Client: How does the starting design sit? It is an 88-residue minibinder against the CRISPR-associated endoribonuclease Cas6 from Selenomonadaceae.

Target: MADTAFTAEQAPHGAELTCLTPTSFKRDGRYAIFPESRLIVQSLLQRWNAFCPEIPLEEEDLASKLADHAPIVRYDLHTASFSLERQRITGFRGRFALHFGGTDSMRRILALLASFAPFAGIGIKTALGMGAVTSALQYRTSSIGE

Starting binder: PSPAVRRLRRELRELLRAVIAGTATEEALEQFGEELVANAPEIDEEDARSILAAFYAFADAGLGDEGRRIAERYMREFRRRRRRRRRR

Modelled complex:
Amino acid sequence: MADTAFTAEQAPHGAELTCLTPTSFKRDGRYAIFPESRLIVQSLLQRWNAFCPEIPLEEEDLASKLADHAPIVRYDLHTASFSLERQRITGFRGRFALHFGGTDSMRRILALLASFAPFAGIGIKTALGMGAVTSALQYRTSSIGE
Amino acid sequence: PSPAVRRLRRELRELLRAVIAGTATEEALEQFGEELVANAPEIDEEDARSILAAFYAFADAGLGDEGRRIAERYMREFRRRRRRRRRR
């Protein structure tokens, strides 16, 4: 952040998520070993709506619309396994960054979901310790911070 | 859910609208934080978890570092109030 005061009037430009534990998604019987914006956004939206049913984020095809405006633009990831008694689930661990595009409202919704992620986790088996993440929003407004 | 929880969740809905519209203010977050702390003994663990997560997310996404600091201060006081209820 620049030395000048930053206010929340500007929507964040992105977020960096760090997967602290093995993270995966299950799709059509297969485990994902790499993050996809659709999987991340869908997981967070589903969790948000279940977590806070009185304040849902609902709109036709919202997950797809948000994901189209939140591409992964950087990553430092490796495969990682989560061990159950006789089962291993292979996923990923490390860092990745989302860029937030679209309208100001879309960026603010994406920021809200990113700020929520550490409480909900992402992906499968979060209650067992998978998908634990930290999140940091990124604000880049050179005209304000000059 | 208790009347306090229903009221708090209704207010969270208004904060969500403000965050999405880009009109969140420190005053609104502080006002919610004060009510959250005042009602701490009456909020069960499941509701507390979801309300605190939503409060933090609104603050962080809506007001950045300042919002996060505000939320963390109230969350600490909230937890302190819940610890003390068994001693009174």
């Amino acid at each position: 952040m620049a030395d000048t005061a930053f206010t929340a009037e500007q929507a964040p430009h992105g977020a960096e998520l760090t997967c602290l534990t093995p993270t995966s998604f299950k799709r059509d019987g297969r485990y994902a070993i790499f993050p996809e914006s659709r999987l991340i956004v869908q997981s967070l939206l589903q969790r948000w709506n279940a977590f806070c049913p009185e304040i849902p984020l609902e709109e036709e095809d919202l997950a797809s619309k948000l994901a189209d405006h939140a591409p992964i633009v950087r990553y430092d990831l490796h495969t990682a396994s989560f061990s159950l008694e006789r089962q291993r689930i292979t996923g990923f661990r490390g860092r990745f960054a989302l860029h937030f595009g679209g309208t100001d409202s879309m960026r603010r919704i994406l920021a809200l979901l990113a700020s929520f992620a550490p409480f909900a986790g992402i992906g499968i088996k979060t209650a067992l310790g998978m998908g634990a993440v930290t999140s940091a929003l990124q604000y880049r407004t050179s005209s304000i911070g000059e | 859910p208790s009347p306090a929880v229903r009221r708090l969740r209704r207010e969270l809905r208004e904060l969500l609208r403000a965050v999405i519209a880009g009109t969140a203010t420190e005053e609104a977050l502080e006002q919610f934080g004060e009510e959250l702390v005042a009602n701490a003994p009456e909020i069960d663990e499941e509701d507390a978890r979801s309300i605190l997560a939503a409060f933090y997310a609104f603050a962080d996404a809506g007001l950045g570092d300042e919002g996060r600091r505000i939320a963390e201060r109230y969350m600490r006081e909230f937890r302190r109030r819940r610890r003390r209820r068994r001693r009174r």

Consultant: Every structure and binding effect here is computed, not measured. On the binder's helix 1, R9 and R13 engage target E54, L16 meets I55, L57 and L112, and I20 meets S105 and I109. On helix 3, S50, A53, Y56, A57 and A61 cover target F51, A111, L112, S115, F116 and F119, while D60 hydrogen-bonds to S115 and Y139.

Client: Which way does binding move with the binder swaps A53->W and A57->G?

Consultant: Sharply downward, in prediction, leaving no reliable pose. Both alanines lie against target phenylalanines, where tryptophan may crowd and glycine may loosen the helix.

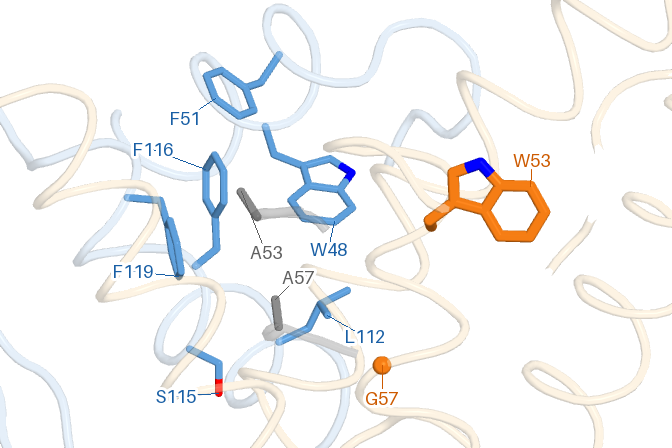
A53->W and A57->G overlaid on the earlier pose near target F51, F116 and F119, with old side chains gray, new ones orange and target residues blue. In every panel, a dashed line is a polar contact in that particular model; some don't hold up in repeat predictions, and the text doesn't count them.

Client: Do L12->I, R13->P and F58->I give the target a stronger partner?

Consultant: No, a far weaker one is predicted, with no dependable placement. Proline cannot reproduce R13's hydrogen bond to the target's E54 backbone and may kink helix 1, though the other swaps could contribute.

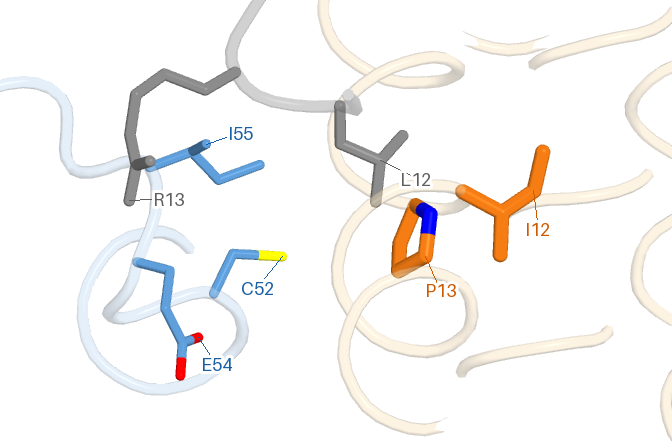
R13->P and L12->I overlaid on the earlier pose near target E54 and I55.

Client: How does a step with V19->T, D60->T and G64->Q fare?

Consultant: About equally in the model, so it is not kept. T60 preserves the hydrogen bonds to target S115 and Y139, suggesting the charge is dispensable. Q64 leans on Y139, and position 19 still only grazes R108.

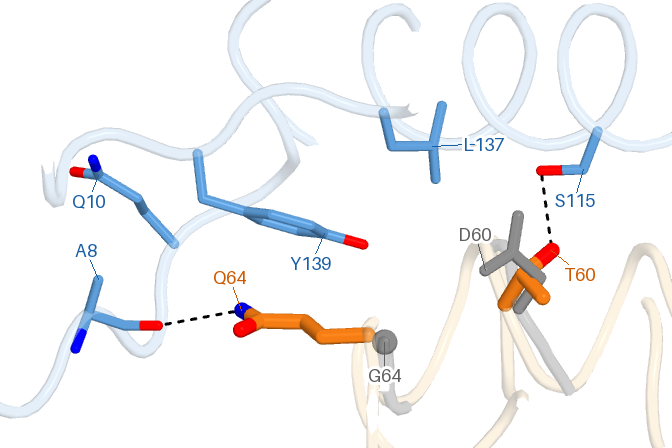
D60->T and G64->Q beside target S115 and Y139.

Client: What is the direction for R49->K, A53->V and Y56->R?

Consultant: Predicted binding deteriorates greatly. K49 stays peripheral and V53 adds target F116, but R56 gives up the tyrosine's contact with F119. Losing that ring pairing may matter.

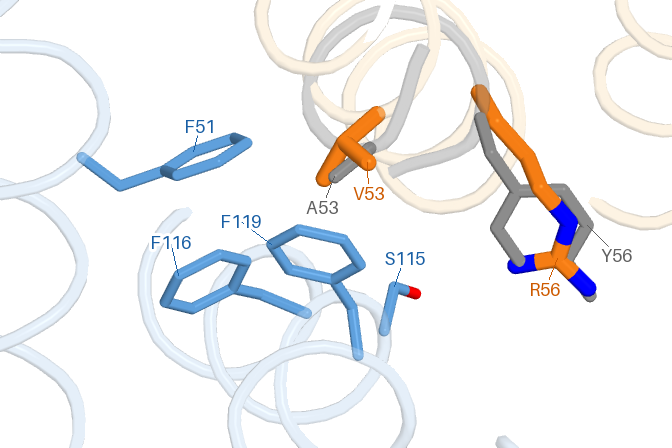
A53->V and Y56->R beside target F51, F116 and F119.

Client: Would A53->V, F58->W and G64->V make a stronger partner?

Consultant: No, a much weaker one is expected. V53 again reaches target F116, W58 only brushes L112, and V64 meets Y139, while binder D60 loses its backbone hydrogen bond to Y139. Added contact need not mean better fit.

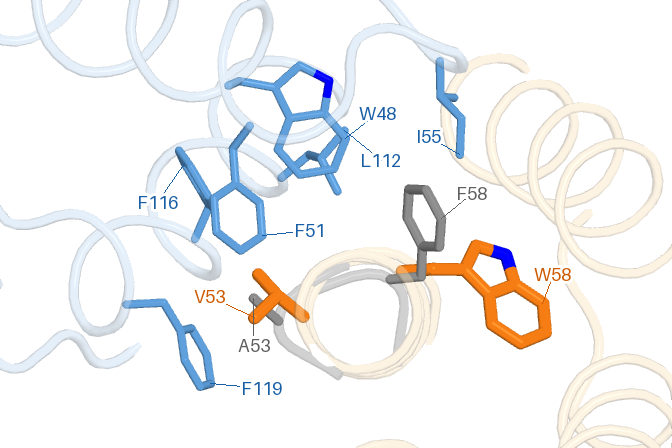
A53->V and F58->W near target F51, L112 and F116.

Client: How do A54->K, A61->G and L63->Q compare with the working design?

Consultant: They fare far worse computationally, with no settled pose. Lysine puts charge near target W48, and glycine removes the methyl group touching A111 and L112; either could hurt. Binder L63 has no steady contact to lose.

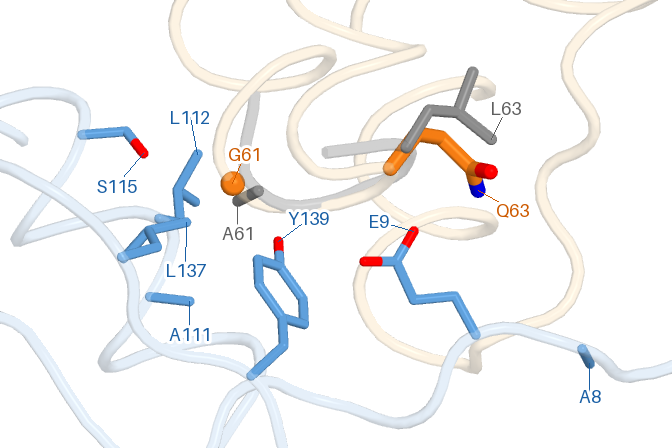
A61->G and L63->Q near target A111, L112 and Y139.

Client: Where do R13->E and A53->V take binding?

Consultant: Steeply downward in the model, and the placement is uncertain. Glutamate may be repelled by target E54. Binder V53 now appears in three heavy losses, though never alone.

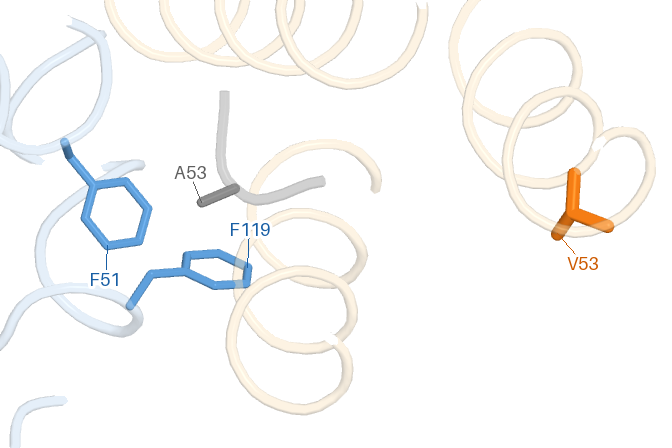
A53->V overlaid on the earlier pose near target F51 and F119.

Client: Is the partner stronger with A57->I, A61->I and M75->R?

Consultant: No, it is predicted to be far weaker. I57 trades target F116 for L112, I61 adds R108, and R75 loses a faint touch on F119. The binder's R9 salt bridge, Y56 contact with F119 and D60 hydrogen bond to S115 all vanish, as though the isoleucines wedge the surfaces apart.

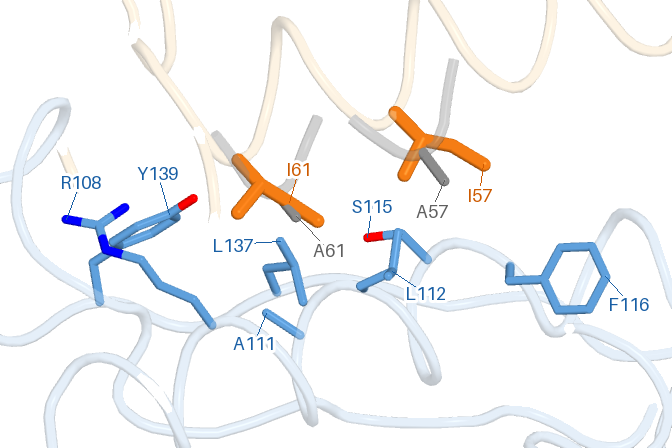
A61->I and A57->I near target R108, L112 and S115.

Client: How about Y56->F, A57->P and L63->I?

Consultant: They fare much worse in prediction, without a trustworthy pose. Phenylalanine keeps the ring facing target F119, so I suspect proline more, since it may disrupt helix 3 beside S115 and F116.

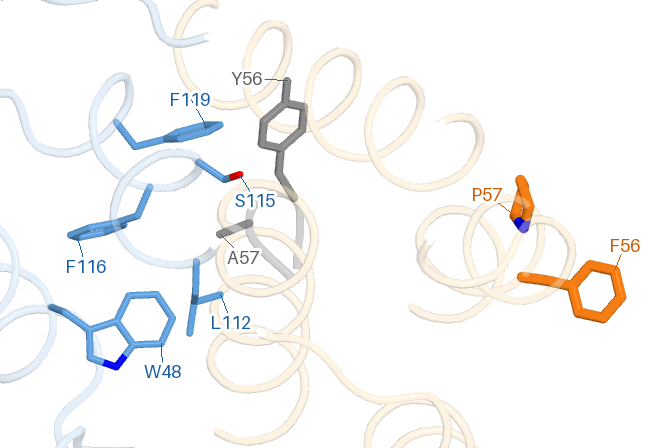
Y56->F and A57->P overlaid on the earlier pose near target S115, F116 and F119.

Client: Which way with L16->K, D60->N and A61->M?

Consultant: Computed binding falls steeply, and no clear pose emerges. Lysine brings charge to the greasy patch of target I55, L57 and L112, and methionine may overfill the alanine's space. Asparagine's share is unclear.

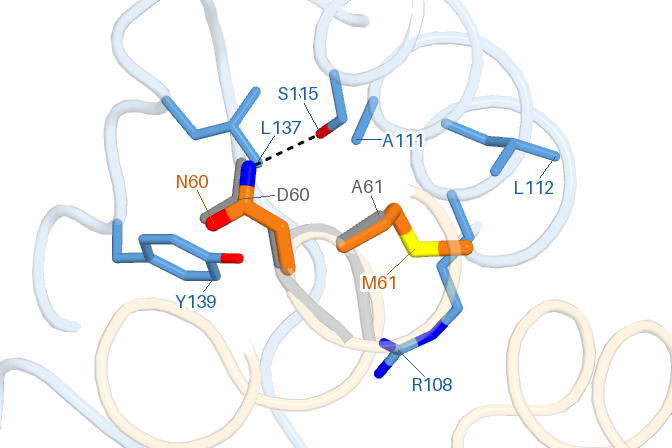
A61->M and D60->N near target A111, L112 and S115.

Client: Do G22->A and A54->M yield a stronger partner?

Consultant: No, an equivalent one in the model, so the working design stays. M54 fills in against target W48, C52 and I55, while A22 skims T7 and R108. Binder R9 gains C52 and V19 gains L112, yet these additions bring no clear benefit.

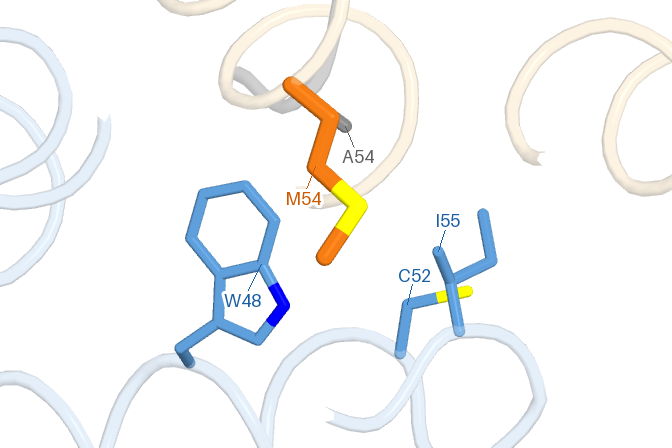
A54->M beside target W48, C52 and I55.

Client: How does the step with P1->K, Y56->F and F58->L fare?

Consultant: Better, by prediction, and it becomes the working design. F56 keeps target F119, and L58 settles against L112, which the phenylalanine only grazed. Binder I20 gains a backbone hydrogen bond to R108, and A54 meets W48. K1 makes no lasting contact. Leucine may fit more snugly, but no swap is isolated.

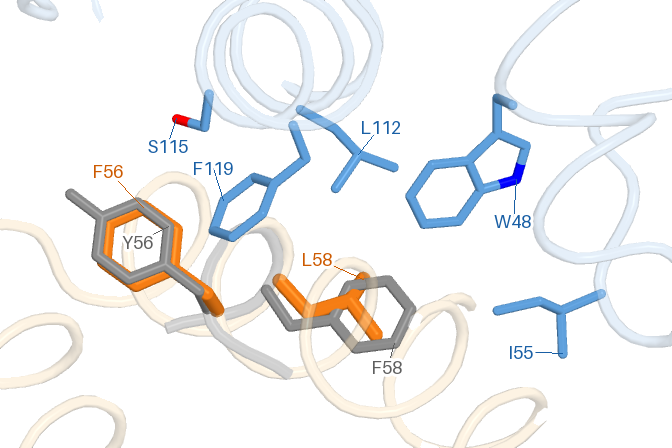
Y56->F and F58->L near target L112 and F119.

Client: From there, what is the direction for G22->Q and A57->D?

Consultant: Modelled binding deteriorates severely, with no convincing placement. Position 22 lies at the rim by target R108, so the likelier cause is aspartate's charge buried against F116.

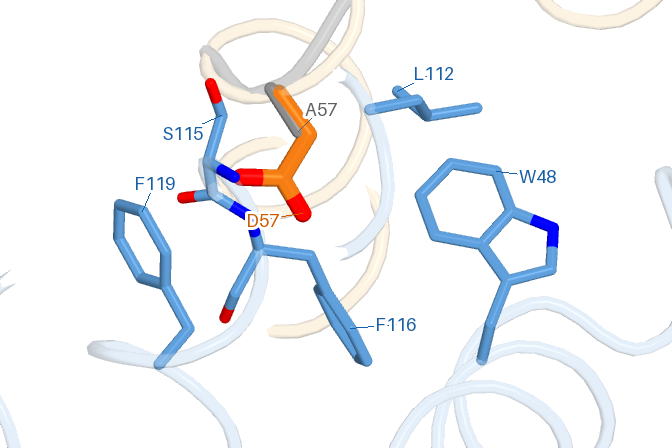
A57->D overlaid on the earlier pose near target S115 and F116.

Client: Would F56->T and A61->L give a stronger partner?

Consultant: No, a far weaker one is predicted, and its pose is unresolved. Threonine removes the ring against target F119, while leucine may crowd A111 and L112.

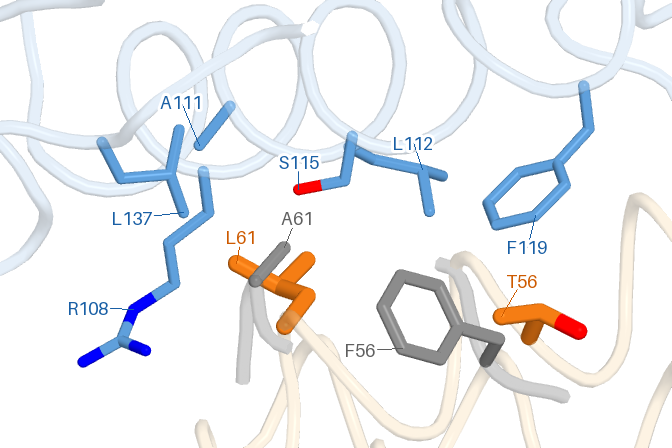
A61->L and F56->T near target A111, L112 and F119.

Client: How do R9->W and D60->V compare?

Consultant: They fare better in the model, and both enter the working design. W9 gives up the salt bridge to target E54 but spreads across C52, E54 and I55. V60 trades its hydrogen bonds for contact with S115 and L137. Nonpolar coverage apparently outweighs those losses, along with the binder's lost I20 bond to R108, A54 contact with W48 and M75 contact with F119.

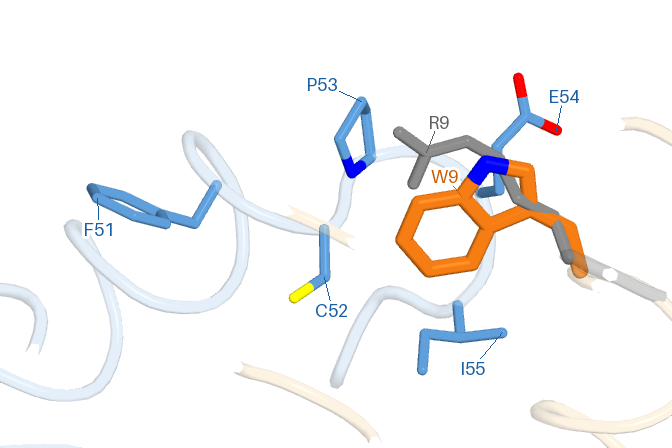
R9->W beside target C52, E54 and I55.

Client: Which way do R13->V, V19->Q and L58->Y move binding?

Consultant: Downward, in prediction. V13 keeps target I55 but loses the bond to E54's backbone, and Y58 only brushes L112. Q19 gains L112 and a bond to R108's backbone, and other binder contacts shuffle, but evidently without compensating.

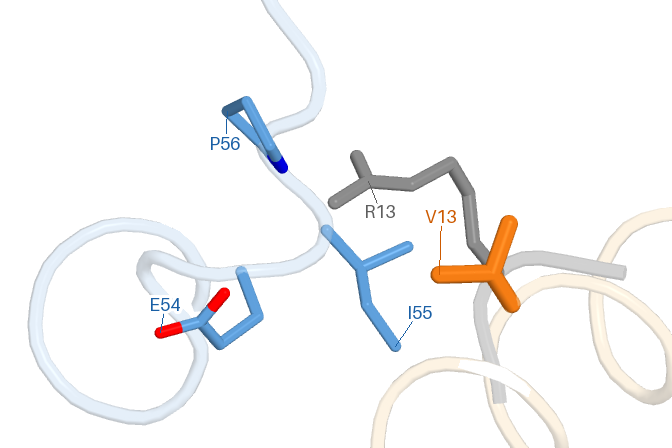
R13->V beside target E54 and I55.

Client: Which design comes out best overall?

Consultant: The one carrying P1->K, R9->W, Y56->F, F58->L and D60->V. It is predicted to bind far better than the start, with a confidently modelled interface.

Final binder: KSPAVRRLWRELRELLRAVIAGTATEEALEQFGEELVANAPEIDEEDARSILAAFFALAVAGLGDEGRRIAERYMREFRRRRRRRRRR

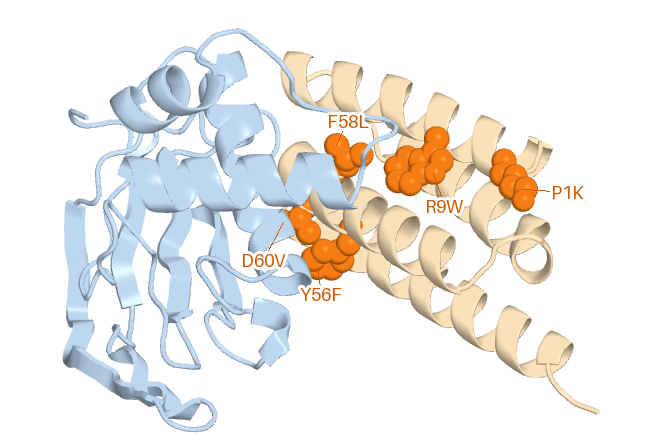
The whole final complex, target pale blue and binder pale orange, with side chains that differ from the start as orange spheres.

Client: What does this target want from a binder?

Consultant: The predictions favor a close, largely nonpolar fit. On binder helix 1, that means tryptophan at 9 over the target's C52 to I55 loop, arginine at 13 bonding to E54's backbone, and aliphatic residues at 12, 16 and 20 against I55, L57 and I109. On helix 3, they favor S50 bonding to target F51's backbone, an aromatic ring at 56 for F119, leucine at 58 for L112, and valine at 60 for S115 and L137.

Above all, they favor alanine at binder 53, 57 and 61, where every replacement belongs to a far worse variant. Since swaps come in groups, individual roles remain inferences, but the pattern argues against bulk or glycine at those three positions, proline within the contact helices, and charge against the target's hydrophobic patches.